The target is an Hpt domain-containing protein from Paracoccaceae.

Target sequence: MADIIAFRSNEVPKLNYDEIHILLSELGTQQGLRVFERVLFEVSDKLCQLEMAIYEKDMQNARRIAGSLKTLCPQVGLDSVCGVACQLIEVIDSGDLAIMPVICQRMVCLGEASLFQLAELPRVLADQ

Starting binder sequence: MSKEEYKKIKKKIKKILEEKKDENPEATEEVLEEEFGEEDDDELSEDELSAIIFNGLTALPRIFGMSFRELYRLLMN

A model of the two together, with the target as the first chain:
Amino acid sequence: MADIIAFRSNEVPKLNYDEIHILLSELGTQQGLRVFERVLFEVSDKLCQLEMAIYEKDMQNARRIAGSLKTLCPQVGLDSVCGVACQLIEVIDSGDLAIMPVICQRMVCLGEASLFQLAELPRVLADQ
Amino acid sequence: MSKEEYKKIKKKIKKILEEKKDENPEATEEVLEEEFGEEDDDELSEDELSAIIFNGLTALPRIFGMSFRELYRLLMN
């Protein structure tokens, strides 16, 4: 199943580095990294909750979680996650639930890849 | 997040590093030496605790090949 090879997906997220750079220049490096720490926790939590909601077929809760990601992620440059969160909401609202496992897998894969990129920021920014 | 929550998370990160040390001994020892010294957690500020936790959160998935969802479950349970 595609779910068991989530980290082998060829979908690569695109962080909005312009937004990330603006955030770091406004807050300073230390406070900016505290924001990214909170994002790592928040997104990780939301991905765990989303998987559970989809497994339990709790689509109202899944929609609420996706809405939270749609609001949070653009603020910290996670545009790709925001995009898939929008797709998930559209699928729930359309009632086309047969494709929910595929959309959930995409959200989880993209979310994890985005978090790995975010975790590399201190090293990437230091090299620039 | 409160200072007490930061201290609990720091303790759990250290435990994970110690339990999985054999999987990547050199990287684990480096993180333990740099971030997890012998200092009293009560003497650390929230900013100092937050920095230690951030460095741990970013290191563990890379060092041990775990997902962020897996790490989060270990830290919050």

All structures and binding effects described here come from computed models of the complex, and none has been measured.

The first trial makes the mutation F68N in helix 4 of the binder. F68 lies against target residues L40, L115 and F116, and its backbone forms a hydrogen bond with the target's E112. The predicted effect is strongly negative, and the starting design is retained. With N68, the binder has no reliably predicted placement on the target. A small polar amide is probably a poor substitute for an aromatic ring among leucine and phenylalanine side chains, since it covers less surface and finds few hydrogen-bonding partners there.

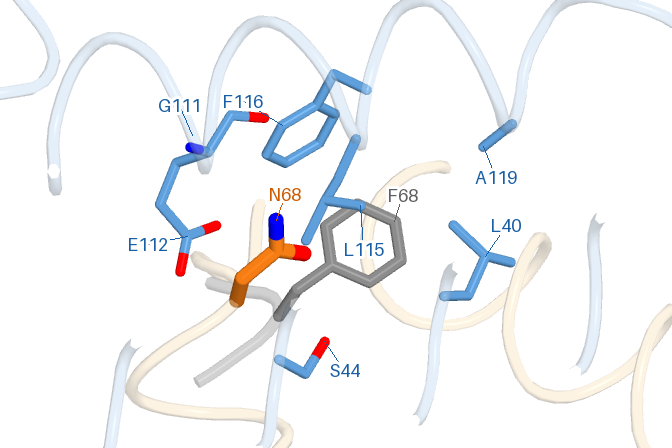
F68N, laid onto the earlier design's pose near target L40, E112, L115 and F116, with the old side chain in gray, the new one in orange and target residues in blue. Only one of the repeated predictions is pictured each time, with dashes for its possible hydrogen bonds; the text counts only contacts that most of the models share.

Trial 2 introduces G37E in a binder loop, where the glycine makes no consistent contact with the target. The variant outperforms the starting design in silico and becomes the best design so far. The new glutamate makes no consistent contact either, so the interface does not explain the gain. An effect on the loop's flexibility or the binder's overall charge is possible.

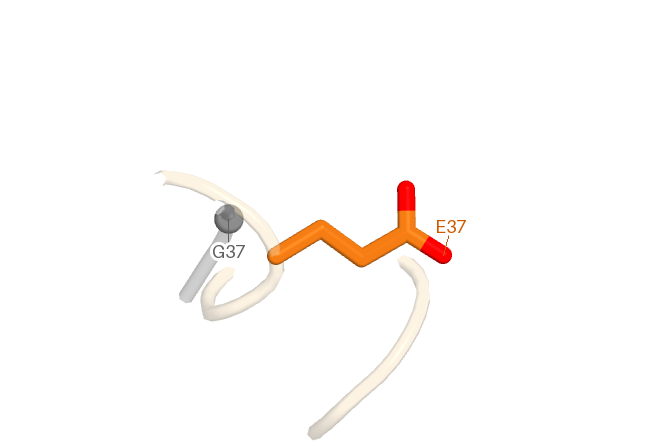
G37E in the binder, with no target residue close enough to be drawn.

Trial 3 returns to helix 4 with F68P, replacing the ring that rests on target L40, L115 and F116 at a position whose backbone bonds to target E112. This variant underperforms by a wide margin in silico and is discarded. The model cannot settle on a bound arrangement. Like asparagine, proline lacks the bulk to cover the hydrophobic patch. It also has no backbone amide hydrogen to donate, which may cost the bond to E112.

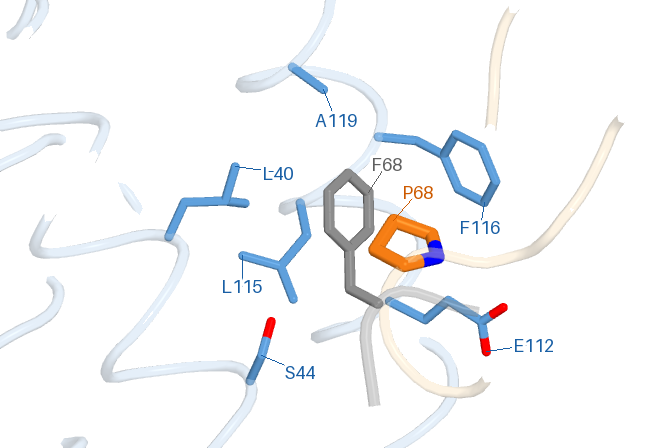
F68P with target L40, E112, L115 and F116.

In trial 4, the mutation is F54M in binder helix 3. The phenylalanine contacts target L33, F36, E37, L40 and P122. The predicted effect is negative, so F54 stays. M54 keeps E37, L40 and P122 and adds A119, but no longer reaches L33 or F36. Elsewhere, binder Y6 gains a hydrogen bond to target E37, binder T58 moves from target A119 to F116 and E120, and binder L75 loses contact with target F41. In this arrangement, the methionine seems to leave the L33 and F36 side of the site uncovered, which may account for the decline.

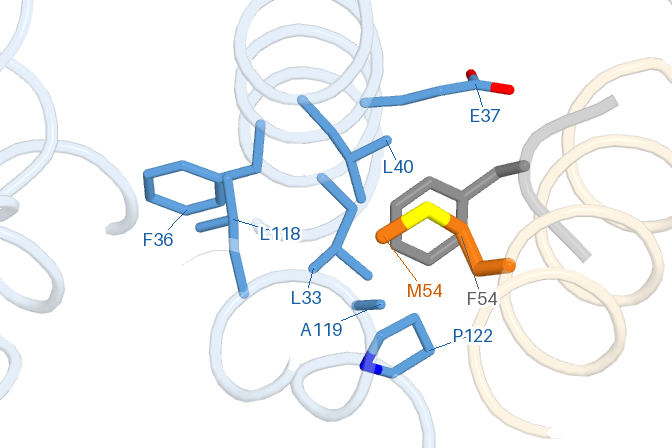
F54M with target L33, F36, E37, L40, A119 and P122.

Trial 5 tests Y6R in binder helix 1, where the tyrosine only grazes target R34 and E37. The mutation has a positive predicted effect and is carried forward. R6 forms a salt bridge with the target's E37, while also sitting near the like charge of R34. The long, flexible arginine appears to turn a marginal contact into a charge pair that is worth more than the repulsion it introduces.

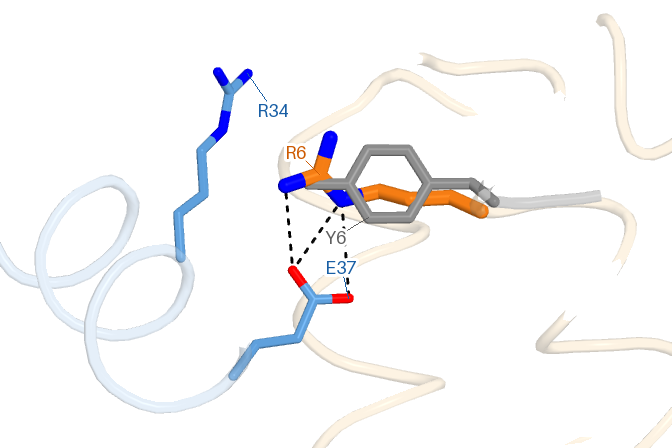
Y6R with target R34 and E37.

Trial 6 makes Y72I in binder helix 4. The tyrosine lies across target F41, S44 and D45. Relative to the best design so far, the predicted effect is large and negative, and the mutation is dropped. No dependable complex is predicted with I72. Tyrosine suits this mixed surface, offering a ring to F41 and a hydroxyl to the polar residues; in the starting design it forms a hydrogen bond with D45. Isoleucine is shorter and entirely nonpolar, and probably cannot span the same area.

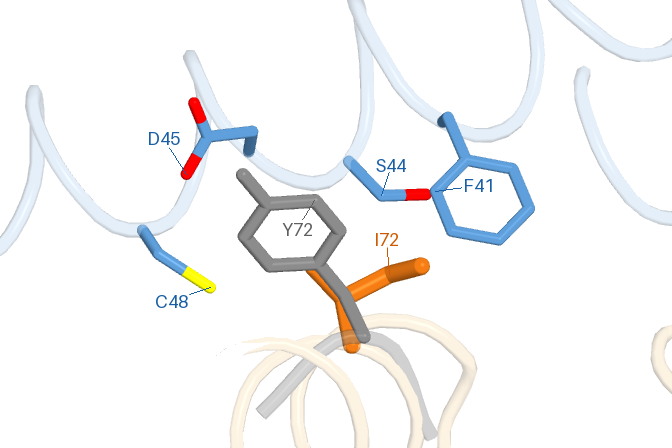
Y72I with target F41, S44, D45 and C48.

Trial 7 examines R62L in binder helix 3. At this stage R62 forms a salt bridge with target E120 and lies close to the positively charged target R123. The leucine variant heavily underperforms in silico and is not kept. L62 contacts target F116, and both charge interactions are gone. Removing the repulsion and adding a hydrophobic contact apparently do not make up for losing the pairing with E120.

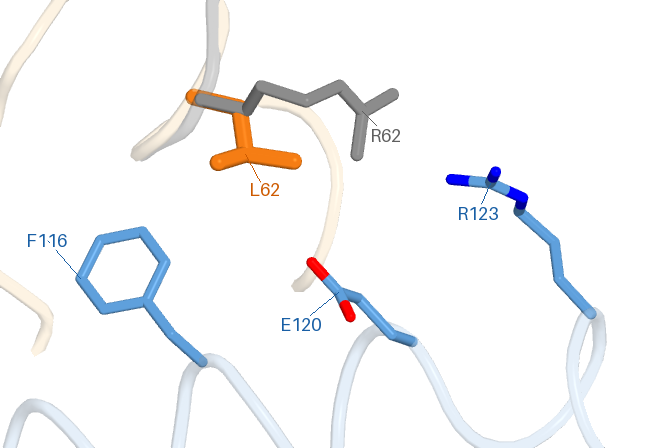
R62L with target F116, E120 and R123.

Trial 8 changes the adjacent position with P61V. This proline in binder helix 3 rests against target F116. The variant outperforms the best design so far in silico and replaces it. V61 keeps the contact with F116, and the surrounding interface adjusts. Binder T58 now also touches F116, binder F68 packs against target E112, and binder D47 forms a hydrogen bond with target Q30. In exchange, binder I53, F54 and L57 lose their contacts with target E37, L33 and L40, respectively. Valine is similar to proline in size but restores a backbone amide hydrogen, so it may let the helix sit more comfortably against F116.

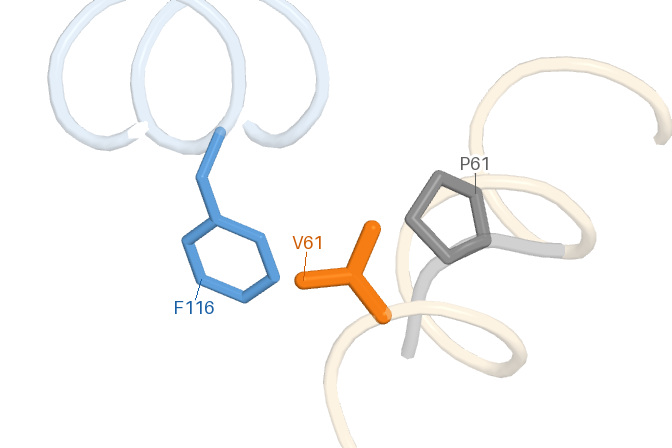
P61V with target F116.

The mutation in trial 9 is T58N, also in binder helix 3. T58 is in contact with target F116, A119 and E120. Its replacement has a strongly negative predicted effect and is rejected. N58 still touches A119 and forms hydrogen bonds with the A119 backbone and with E120, but it leaves F116. Binder L57 gains contact with target F41, while binder D47 loses its bond to target Q30. Threonine's methyl group probably matters more here than the added hydrogen bonds, which must compete with water.

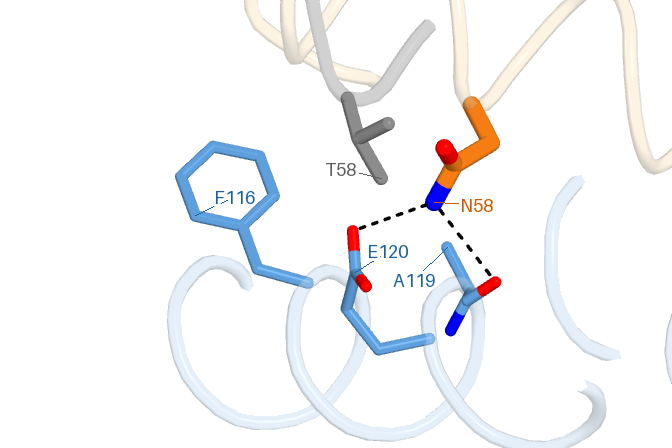
T58N with target F116, A119 and E120.

Trial 10 applies V61W to the binder valine that sits against target F116. In silico, the variant underperforms the best design so far by a large margin, and V61 remains. The placement of the binder becomes uncertain. Both proline and valine are accommodated at this position, which suggests that the space beside F116 takes a compact side chain and that an indole ring crowds the two helices apart.

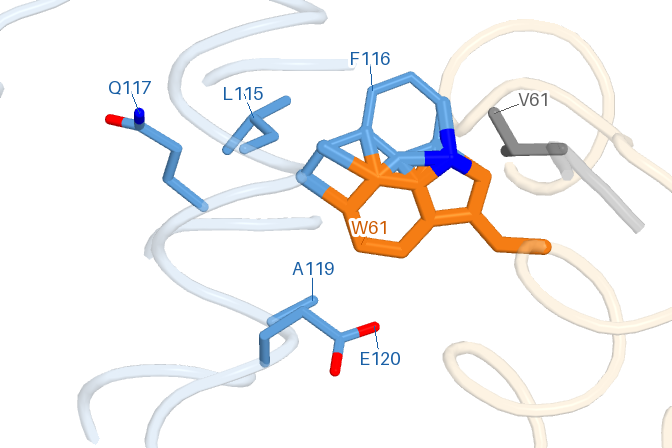
V61W with target L115, F116, Q117, A119 and E120.

Trial 11 makes F54M again, now in a binder that also carries Y6R and P61V. Here F54 contacts target E37, L40, A119 and P122. The predicted effect is strongly positive, and the variant becomes the best design so far. M54 gives up L40 but reaches L33 and F36, keeping E37, A119 and P122. Binder R6, D47 and S50 gain packing against target R34, L33 and E37, respectively. The salt bridges from binder E46 and D47 to target R34 are lost, as is the hydrogen bond from D47 to target Q30.

The comparison with trial 4 is informative. There, phenylalanine touches L33 and F36 and methionine does not; here the reverse holds. Both times, the side chain that reaches these target residues is favored, so covering them may matter more than which of the two side chains does it. The intervening mutations seem to have changed the fit, although the trials do not separate their contributions.

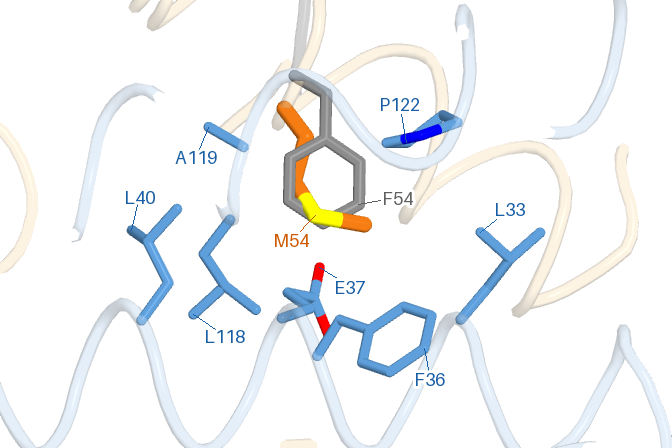
F54M with target L33, F36, E37, L40, A119 and P122.

Trial 12 tests F68W in binder helix 4. F68 now contacts target L40, E112, L115, F116 and A119, and retains its backbone hydrogen bond to E112. The predicted effect of tryptophan is sharply negative, and the phenylalanine is kept. W68 preserves all of these contacts and adds a hydrogen bond to the E112 backbone, so its own interactions do not explain the result. Farther away, binder D47 trades packing on target L33 for a salt bridge with R34, M54 loses target F36, and T58 loses target E120. The larger ring may displace helix 3. Together with asparagine and proline, this result points to a site closely matched to phenylalanine.

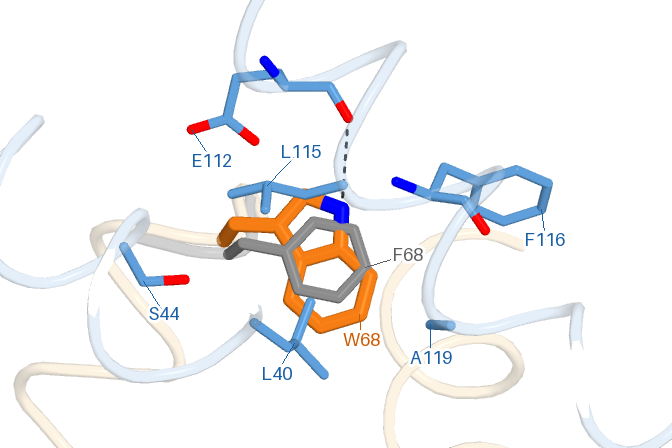
F68W with target L40, E112, L115, F116 and A119.

In trial 13, L75D replaces a leucine in binder helix 4 that makes only glancing contact with target F41. The variant underperforms severely in silico and is set aside. The prediction yields no trustworthy binding mode for it. Such a light contact is unlikely to explain the whole loss. Aspartate may place a charge in an unfavorable environment near F41, or it may disturb the binder's own helix packing.

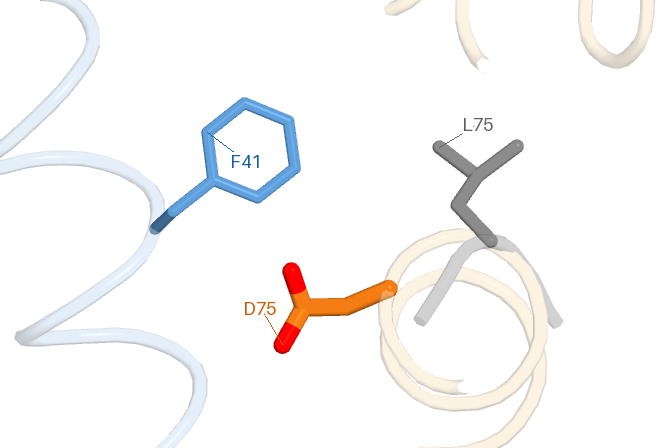
L75D, laid onto the earlier design's pose, with target F41.

Trial 14 makes I9T in binder helix 1, where the isoleucine packs against the same target F41. The predicted effect is neutral, and the best design so far is unchanged. T9 only brushes the ring. Binder I53, L57, Y72 and M76 also contact F41 in the best design so far, which may make the contribution of position 9 dispensable.

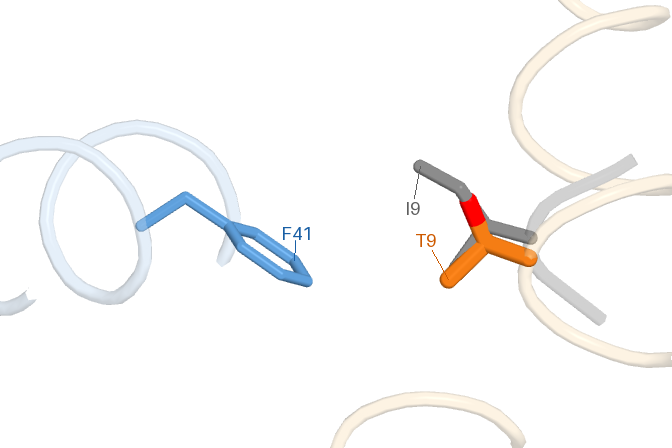
I9T with target F41.

Trial 15 introduces A51V in binder helix 3, at an alanine that touches target P122. The two designs perform about equally in silico, so the alanine is retained. V51 still contacts P122, while binder D47 loses its contact with target L33. The site appears to have room for the extra methyl groups without offering them a new partner.

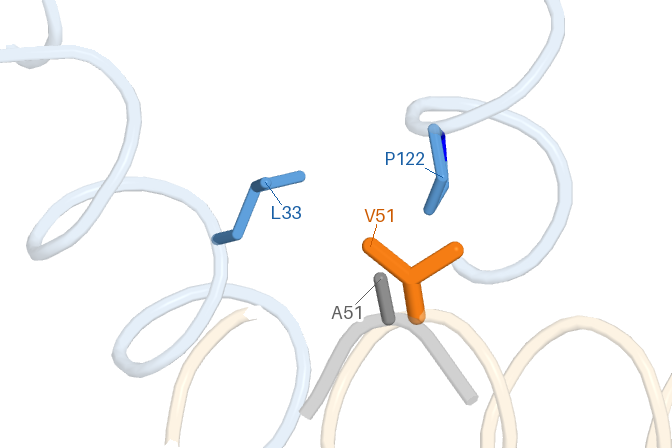
A51V with target L33 and P122.

Trial 16 reverses a charge in binder helix 3 with E46K. The glutamate has only marginal contact with target R34. The mutation makes no appreciable predicted difference and is not adopted. K46 lies against R34 despite their like charges. Both side chains are long and flexible and can probably point their charged ends into solvent.

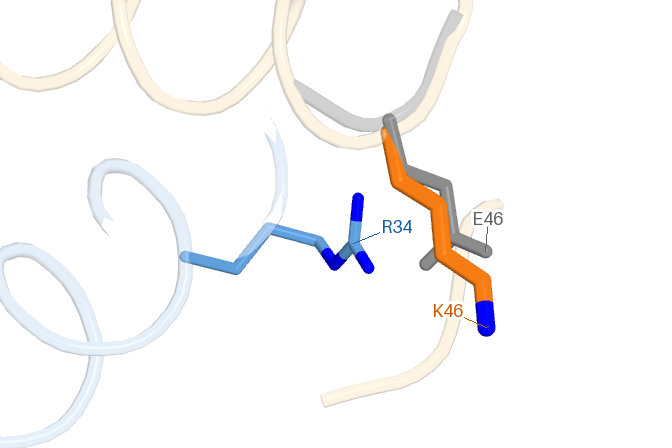
E46K with target R34.

Trial 17 makes D47E in binder helix 3, lengthening an acidic side chain that contacts target Q30 and L33. The variant is on a par with the best design so far in silico, and D47 stays. The binder's E47 keeps both contacts and adds a hydrogen bond to Q30. That bond is probably exposed to water and therefore contributes little.

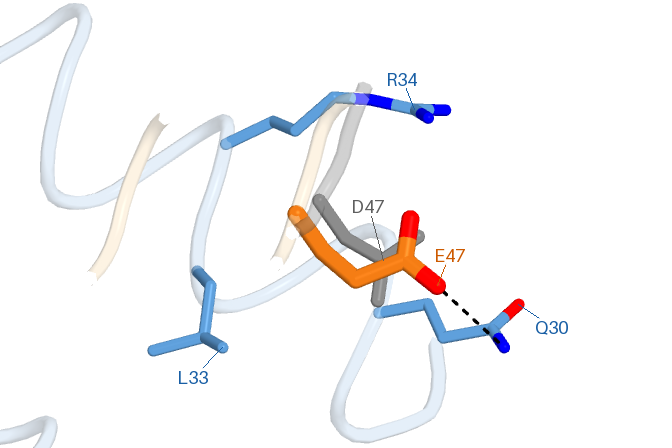
D47E with target Q30, L33 and R34.

The best design overall is the one from trial 11, carrying Y6R+G37E+F54M+P61V. It far outperforms the starting design in silico, and its interface is predicted with confidence.

Final binder sequence: MSKEERKKIKKKIKKILEEKKDENPEATEEVLEEEFEEEDDDELSEDELSAIIMNGLTALVRIFGMSFRELYRLLMN

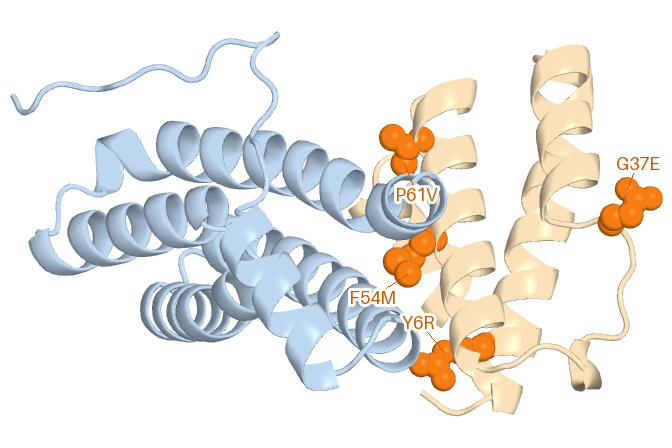
The whole final complex, with the target in pale blue, the binder in pale orange and the side chains that differ from the start as orange spheres.

The predictions favor a binder whose helices 3 and 4 cover the target's hydrophobic helical surface with side chains of closely matched size. In helix 4, they favor phenylalanine at position 68, against target L40, L115 and F116, and tyrosine at 72, across target F41, S44 and D45. Leucine is preferred to aspartate at 75. In helix 3, they favor a hydrophobic residue at 54 that reaches target L33 and F36, which in the final design is methionine, along with threonine at 58 and a compact valine at 61 beside target F116.

Among charged residues, the models favor arginine at binder position 6, paired with target E37. They also prefer arginine to leucine at 62, although its salt bridge to target E120 is absent from the final model. Binder R69 forms salt bridges with target E51 and E112, and binder R73 with target E51, but neither position was tested. Glutamate is favored at binder position 37 without any steady target contact, and positions 9, 46, 47 and 51 tolerate the substitutions tried.

The predictions argue against shrinking the aromatic residues at binder positions 68 and 72, forcing tryptophan into 61 or 68, and placing polar or charged groups where nonpolar ones meet the target's phenylalanines closely, as at 58 and 68. An added hydrogen bond alone is not enough to improve predicted binding at 47, 58 or 68.